# Designing a minibinder against a bacterial mobilization protein

The starting design was a 94-residue minibinder that laid two helices against a largely helical bacterial mobilization protein. Every structure and binding effect described here was predicted by computation, not measured.

Target sequence: MAKITKSEIRAAKESKTELFIRLGIPRIEKVLKSLRILGNCSNRNNYEYTPEQIDKMSIKLLDSLDKTIQKFHQTKKEQESFEF

Starting design: DDKEEEDEREYSRLRRRIRILRKLRRLKRRVRKLPDKYIKKLLFAIILVFIKFARRYFKHSYKKVKNPHVKKLIKKLLKKLKYLEKRVSKEIKD

Predicted complex (target, then binder):
Amino acid sequence: MAKITKSEIRAAKESKTELFIRLGIPRIEKVLKSLRILGNCSNRNNYEYTPEQIDKMSIKLLDSLDKTIQKFHQTKKEQESFEF
Amino acid sequence: DDKEEEDEREYSRLRRRIRILRKLRRLKRRVRKLPDKYIKKLLFAIILVFIKFARRYFKHSYKKVKNPHVKKLIKKLLKKLKYLEKRVSKEIKD
């Protein structure tokens, strides 16, 4: 019988897709939770802020999200394209 | 003088908000092109949060706008955000 290590058992149990689900999805859900908390904490009864501050905050958050999405579009293609 | 400064502030704010709409549309298009159904659904949920947030704040701003030309353009912007919200909500359901 072939000797099977603990590492090999773990690798056999989890695909790369399952790894992404296990690690990636909770991180996205944390982002959603943080956005909900931020939205709740922006109550005008408790805080003072200008429309300019809110617009600037919105742009910064959207730029950050755009950078994240861009990484999903460009990761392996950028490395492989250098061969051409 | 004071009126011209108020108009400049209202137009400057409007330009930034048009930029926010353009960024939301770009985000929707880029997320839609992703291959993974789970990733798309979660990212559309994030975009939907931003759309709802924008609609709330721009609607509040609409009430306070004094320049009638700017007010008309914000109303048009709000209609476009409402349409975008419907499109993204459909993507999450499907």

The binder's first helix ran along the target from Pro51 to His73, pairing basic side chains with the target's Glu52, Asp55, Asp63 and Asp66. Its second helix covered hydrophobic target residues, including Ile25, Ile28, Leu32, Leu35 and Ile54.

Each variant made one or more swaps in the binder and was compared with the baseline, the best design up to that point.

## 1. Asp36 to Asn

The binder's Asp36, in the loop between the two helices, had no lasting contact with the target. When Asn was put there, predicted affinity rose, and this variant became the baseline.

Asn36 packed on the target's Ile21. A neutral amide probably sits beside a hydrophobic side chain more easily than a carboxylate does.

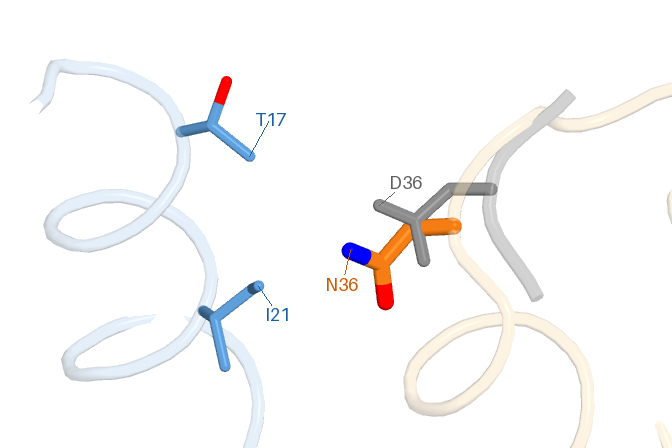
Asp36 to Asn near the target's Thr17 and Ile21, with the old side chain gray, the new one orange and target residues blue. Throughout, dashed lines are the polar contacts of just the one model drawn; the text goes by what most predictions agree on, which may be fewer bonds.

## 2. Arg30 to His, Val49 to Tyr, Tyr57 to His, His60 to Tyr

Arg30, on the first helix, formed a salt bridge with the target's Asp66 and contacted Gln70 and His73. On the second helix, Val49 grazed the target's Leu32, Tyr57 packed on Pro51 and Ile54, and His60 had no stable partner. Together the swaps strengthened predicted binding and were kept.

His30 retained contact with the target's His73, and His57 with Ile54. Tyr49 reached the target's Arg36, while Tyr60 brushed Arg44. The tyrosines' longer reach may have helped, though no swap was tested alone.

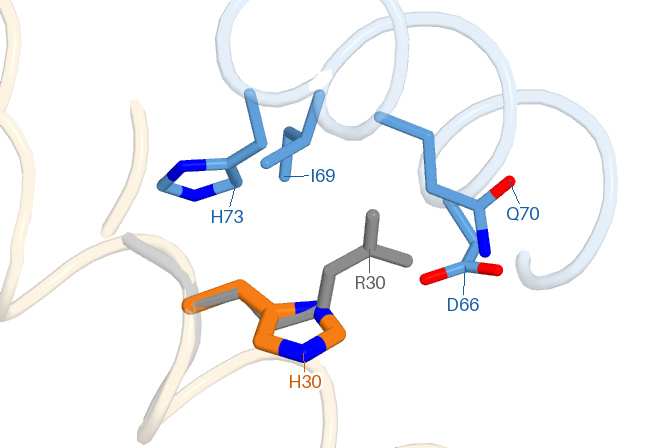
Arg30 to His beside the target's Asp66, Ile69, Gln70 and His73.

## 3. Arg19 to Leu, Leu34 to Glu, Leu42 to Asp, Leu43 to Ile

Arg19 lightly touched the target's Ile59, as the loop's Leu34 did Phe72 and His73. Leu42 packed on the target's Ile25 and Ile28, and Leu43 on Ile28. With these swaps in place, the binder was expected to bind worse, so the baseline stood.

Glu34 lost contact and Ile43 packed only loosely. Asp42 put a negative charge against the target's Ile28 and near Glu29, where burial and repulsion could both have been costly.

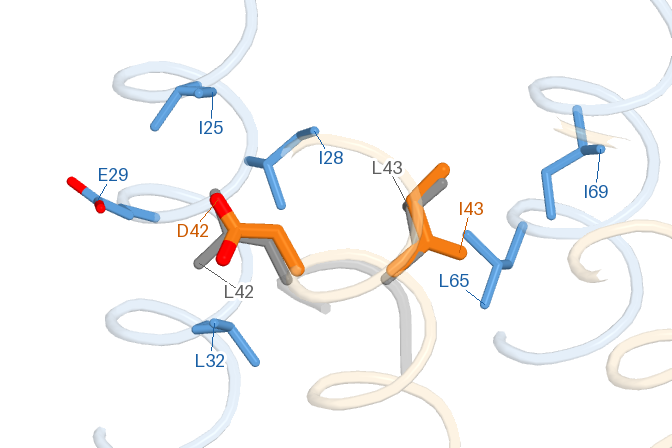
Leu42 to Asp and Leu43 to Ile near the target's Ile25, Ile28, Glu29 and Leu32.

## 4. Ile46 to Val

Ile46, on the second helix, packed on the target's Val31 and Leu32. When Val replaced it, predicted affinity held about level, and the baseline kept Ile.

Val46 still packed on the target's Leu32 but no longer on Val31. The extra carbon of Ile apparently contributed little.

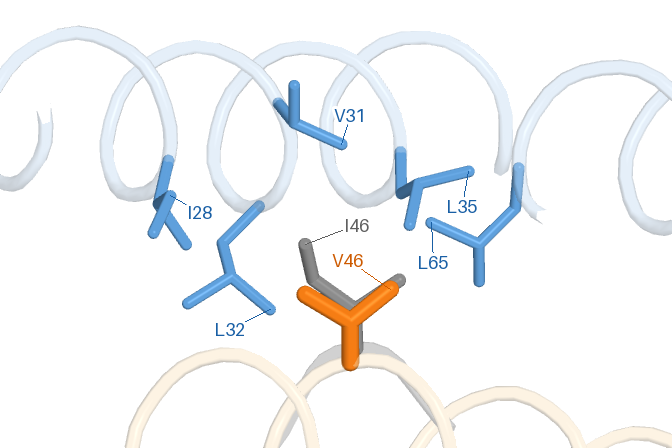
Ile46 to Val among the target's Ile28, Val31, Leu32, Leu35 and Leu65.

## 5. Arg19 to Leu, Leu27 to Val

On the first helix, Arg19 skimmed the target's Ile59, and Leu27 packed on Leu62, Leu65 and Asp66. The pair of swaps improved predicted binding and entered the baseline.

Leu19 remained peripheral, and Val27 gave up the target's Leu62. Meanwhile, the binder's Lys23 gained packing on the target's Ile59 and Asp63, and His30 hydrogen-bonded to Asp66. A shorter side chain at 27 may have let the helix settle, although either swap could have been responsible.

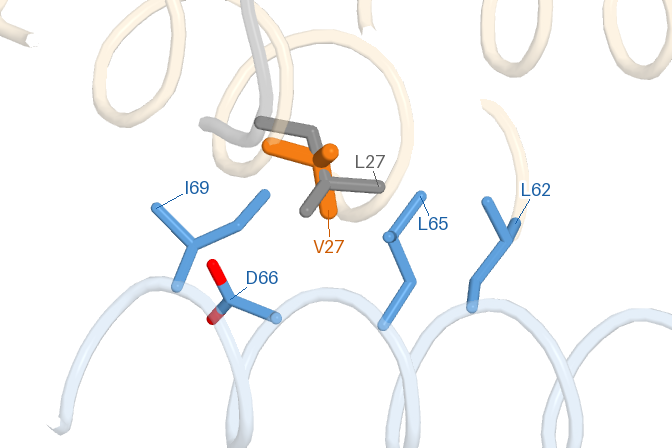
Leu27 to Val facing the target's Leu62, Leu65, Asp66 and Ile69.

## 6. Lys23 to Arg, Leu24 to Met, Phe53 to Leu, Phe58 to Arg

Lys23 packed on the target's Ile59, Leu62 and Asp63, forming a salt bridge with the last. Leu24 met the target's Leu62, Phe53 covered Ile54 and Met57, and Phe58 grazed Asp55. So altered, the binder was predicted to bind less well, and the swaps were dropped.

Arg23 kept the bridge but lost the packing, Met24 kept its contact, and Leu53 made only glancing ones. Arg58 added a bridge to the target's Asp55, which apparently could not make up for the looser fit.

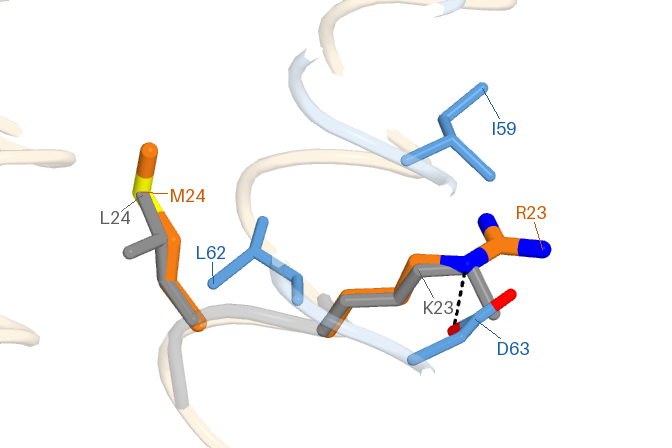
Lys23 to Arg and Leu24 to Met by the target's Ile59, Leu62 and Asp63.

## 7. Arg17 to Asn, Leu42 to Ala, Ile46 to Val, Tyr49 to Phe

Arg17 formed a salt bridge with the target's Asp55. Leu42 lay on the target's Ile25 and Ile28, and Ile46 on Val31 and Leu32, while Tyr49 packed on Leu35 and hydrogen-bonded to its backbone. When all four were swapped, predicted affinity fell, and the baseline was retained.

Asn17 lost the bridge, and Ala42 lost the target's Ile25. Phe49 kept its packing but, lacking a hydroxyl, lost the hydrogen bond. That bond was one plausible cause among several.

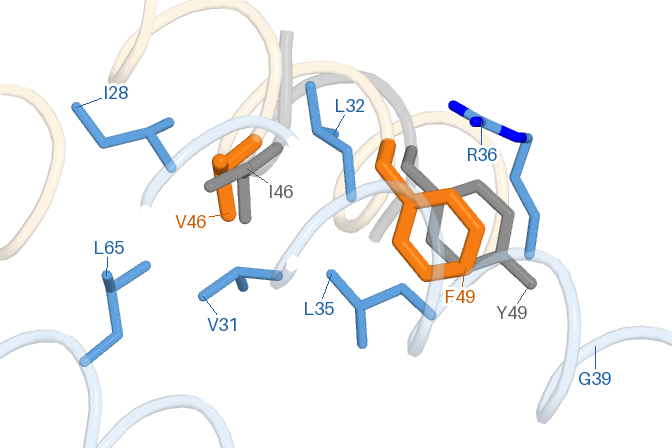
Ile46 to Val and Tyr49 to Phe near the target's Val31, Leu32, Leu35 and Arg36.

## 8. Val27 to Leu, Val31 to Ile, Ile46 to Phe, Phe53 to His

Val27 touched the target's Leu65 and Asp66, and Val31 touched Ile69. Ile46 rested on the target's Val31 and Leu32, and Phe53 on Ile54 and Met57. These swaps greatly weakened predicted binding and were discarded.

Leu27 and Phe46 reached more target residues, but His53 lost contact, and the binder's Leu43 packing and Tyr49 hydrogen bond disappeared. Three enlarged side chains may have wedged the surfaces apart, while polar His probably suited its hydrophobic patch poorly.

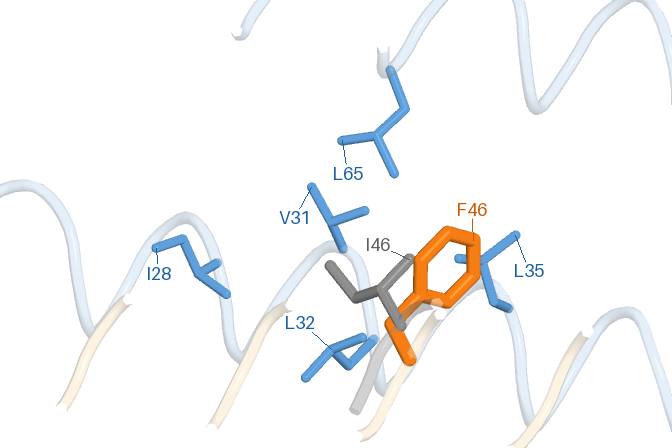
Ile46 to Phe among the target's Ile28, Val31, Leu32, Leu35 and Leu65.

## 9. Phe50 to Leu

Phe50, on the second helix, packed on the target's Leu35, Leu61 and Leu62. With Leu in its place, the binder was expected to bind better, making this the new baseline.

Leu50 packed only on the target's Leu62, but the binder's Ile20 now reached the target's Ser58, and Tyr49 reached Arg36. Removing the ring plausibly let both helices seat more closely.

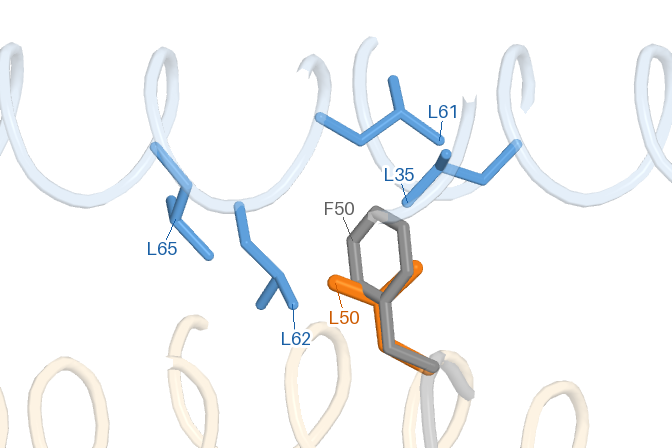
Phe50 to Leu facing the target's Leu35, Leu61, Leu62 and Leu65.

## 10. Val27 to Ile, His30 to Arg, Ala45 to Lys, Tyr60 to Trp

Val27 lay against the target's Leu65 and Asp66, and His30 contacted Asp66, Gln70 and His73. Ala45 brushed the target's Leu32, and Tyr60 packed on Arg44. When these were swapped, predicted affinity hardly moved, so the baseline stayed.

Ile27 added the target's Leu62, Arg30 formed a bridge to Asp66, and Trp60 added Pro51. The binder's Lys23, Leu34 and Leu50 each lost packing, so gains and losses may have cancelled.

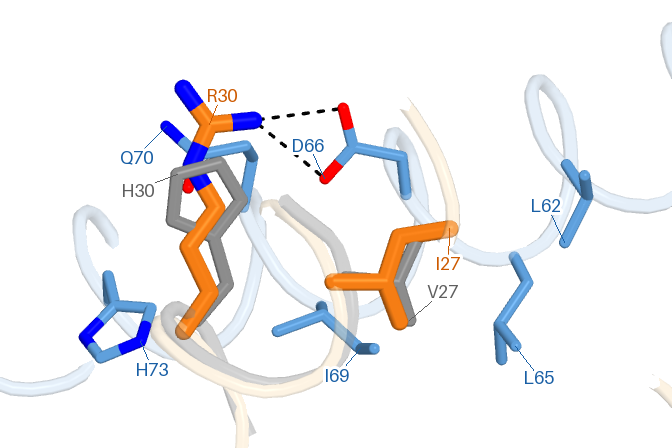
His30 to Arg and Val27 to Ile along the target's Leu62, Leu65, Asp66, Gln70 and His73.

## 11. Arg13 to Lys, Arg16 to Leu, Leu43 to Phe, Phe53 to Ile

Arg13 packed on the target's Pro51 and paired with Glu52, while Arg16 packed on Ile59. Leu43 met the target's Ile28, and Phe53 covered Ile54 and Met57. The swaps weakened predicted binding and were not carried forward.

Lys13 kept the salt bridge, Leu16 shifted to the target's Asp55, and Phe43 spread onto Leu65 and Ile69. Ile53 made only faint contacts. As with Leu and His, replacing the binder's Phe53 loosened that patch, suggesting that its broad hydrophobic ring mattered.

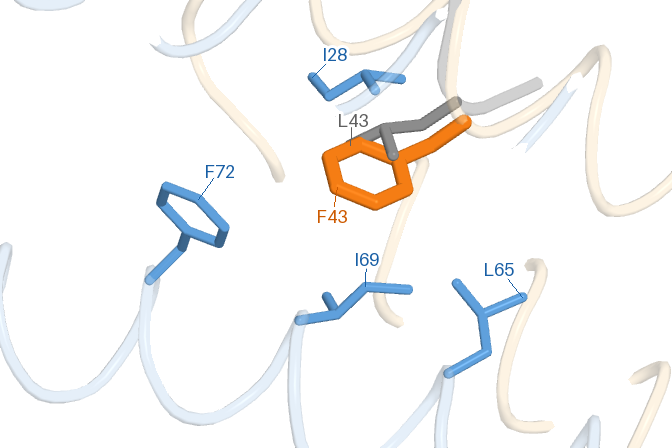
Leu43 to Phe near the target's Ile28, Leu65, Ile69 and Phe72.

## 12. Arg29 to Gly, Leu42 to Ala, Ile46 to Val, Val65 to Ile

Arg29, on the first helix, and Val65, in a loop, had no persistent target contact. Leu42 packed on the target's Ile25 and Ile28, and Ile46 on Val31 and Leu32. With these swaps in place, the binder was predicted to bind better, and it became the baseline.

Gly29 and Ile65 stayed out of contact, Ala42 kept the target's Ile28, and Val46 lightly touched its hydrophobic surroundings. The binder's Asn36, Ile39 and Tyr49 gained packing, perhaps through closer seating. Yet Ala42 and Val46 had also appeared in variant 7, so any benefit probably depended on context.

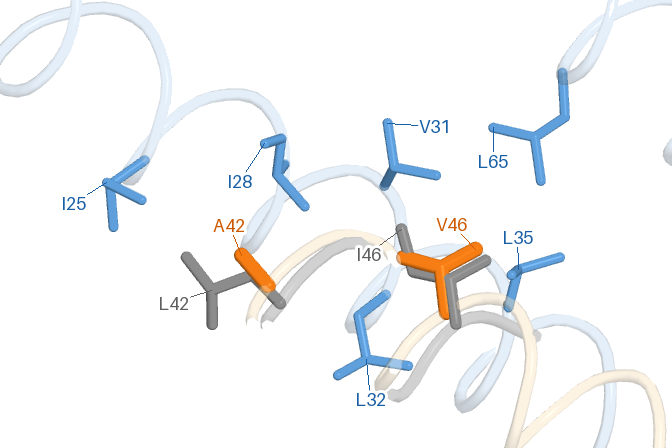
Ile46 to Val and Leu42 to Ala against the target's Ile25, Ile28, Val31 and Leu32.

## 13. Arg17 to Leu, Ala54 to Ser

Arg17 packed on and paired with the target's Asp55, while Ala54, on the second helix, had no regular contact. When Leu and Ser went in, predicted affinity was about unchanged, and neither was kept.

Leu17 only grazed the target's Asp55, and Ser54 found no partner. The binder's Arg13 and Arg16 formed bridges to that aspartate instead, probably covering the loss.

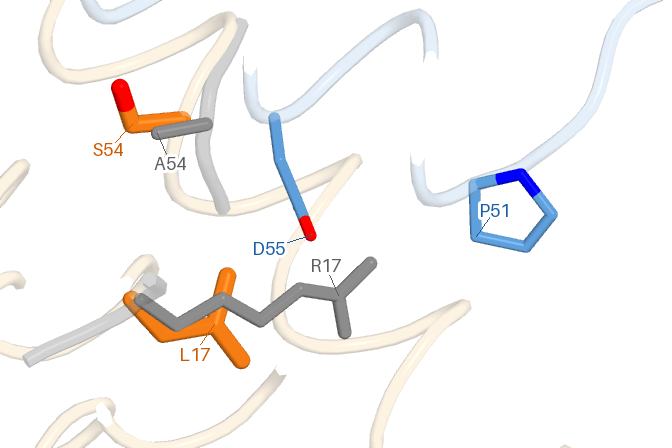
Arg17 to Leu and Ala54 to Ser near the target's Pro51 and Asp55.

## 14. Arg13 to Gln

Arg13, early in the first helix, packed on the target's Pro51 and formed a salt bridge with Glu52. Gln left predicted binding much as it was and was not adopted.

The bridge disappeared, but the binder's Arg16 moved away from the target's like-charged Lys56 and paired with Asp55. This rearrangement may have offset the loss.

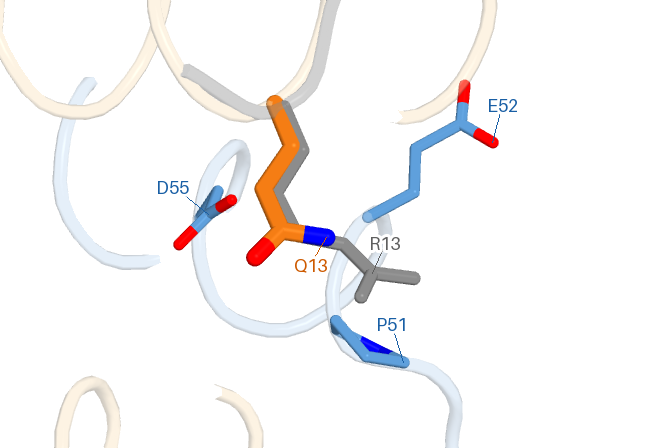
Arg13 to Gln by the target's Pro51, Glu52 and Asp55.

## 15. Leu19 to Phe, Arg26 to Phe, Ala42 to Lys, Val46 to Glu

Leu19 skimmed the target's Ile59, and Arg26 paired with Asp66. Ala42 packed on the target's Ile28, and Val46 sat loosely among Ile28, Val31, Leu32, Leu35 and Leu65. With these swaps, the binder was expected to bind far worse, so the baseline stood.

Phe19 packed on the target's Ile59 and Lys42 paired with Glu29, but Phe26 lost contact. Glu46 pressed a carboxylate against the target's Val31 and Leu32. Burying that charge was a likely penalty, though it was not isolated.

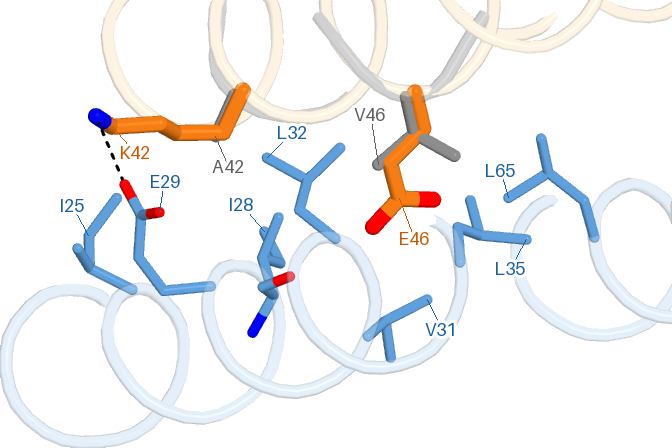
Val46 to Glu and Ala42 to Lys near the target's Ile28, Glu29, Val31 and Leu32.

## 16. Ile20 to Met, Tyr49 to Ile

Ile20 packed on the target's Asp55, Ser58 and Ile59. Tyr49 covered the target's Leu32, Leu35 and Arg36 and hydrogen-bonded to the Leu35 backbone. When both were replaced, predicted affinity fell sharply, and the swaps were rejected.

Met20 traded the target's Ser58 for Leu62, while Ile49 lost Arg36 and the hydrogen bond. Together with variant 7, this suggested that the binder's Tyr49 mattered, though Met20 may have shared the blame.

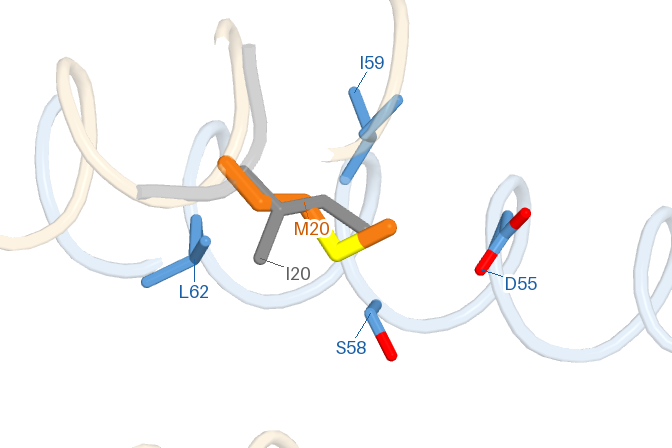
Ile20 to Met against the target's Asp55, Ser58, Ile59 and Leu62.

## 17. Lys33 to Leu

Lys33, at the end of the first helix, just reached the target's His73. Leu left predicted binding essentially unchanged, and the baseline kept Lys.

Leu33 made the same slight contact, so this edge position probably buried too little surface to matter.

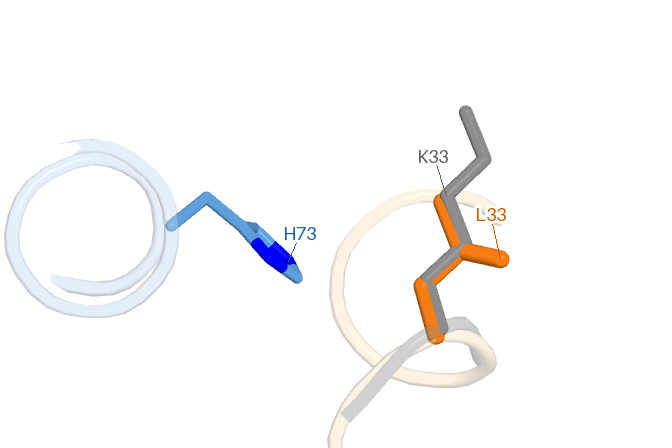
Lys33 to Leu beside the target's His73.

## What this target wants from a binder

The best design was variant 12, which carried the swaps from variants 1, 2, 5, 9 and 12. It was predicted to bind far better than the start, with a confidently modelled interface.

Final design: DDKEEEDEREYSRLRRRILILRKLRRVKGHVRKLPNKYIKKALFAVILYLIKFARRHFKYSYKKIKNPHVKKLIKKLLKKLKYLEKRVSKEIKD

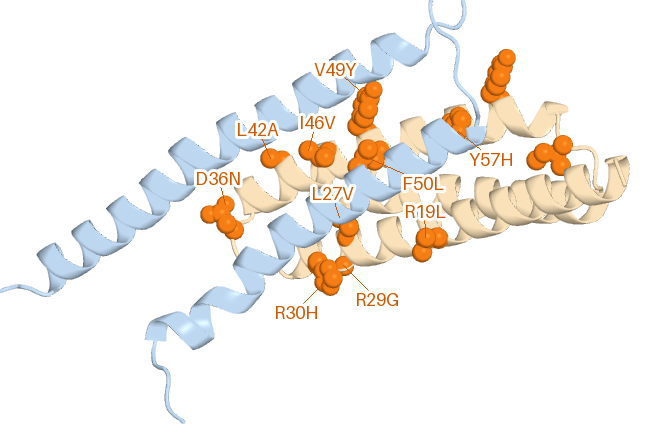
The final complex, with the target pale blue, the binder pale orange and side chains that differ from the start shown as orange spheres.

On the binder's first helix, the predictions favored hydrophobic residues at 20, 24, 27 and 31, flanked by Lys23 and Arg26 facing the target's Asp63 and Asp66. The arginines near the target's Glu52 and Asp55 seemed able to cover for one another. In the loop, neutral Asn36 was preferred to Asp.

On the second helix, the predictions favored modest nonpolar side chains against the target's hydrophobic face: Ile39, Leu43, Ala or Leu at 42, Val or Ile at 46, and Leu rather than Phe at 50. Aromatics were favored at Tyr49, whose hydroxyl could reach the target's Leu35 backbone, and at Phe53, over the target's Ile54 and Met57. The binder's His57 and Tyr60 added hydrogen bonds at the edge.

The predictions argued against a charge at binder position 42 or 46, extra bulk at 46, and replacing Tyr49 or Phe53, although that evidence came from combined swaps. Overall, they favored side chains that left room for their neighbors to pack over those that simply touched more of the target.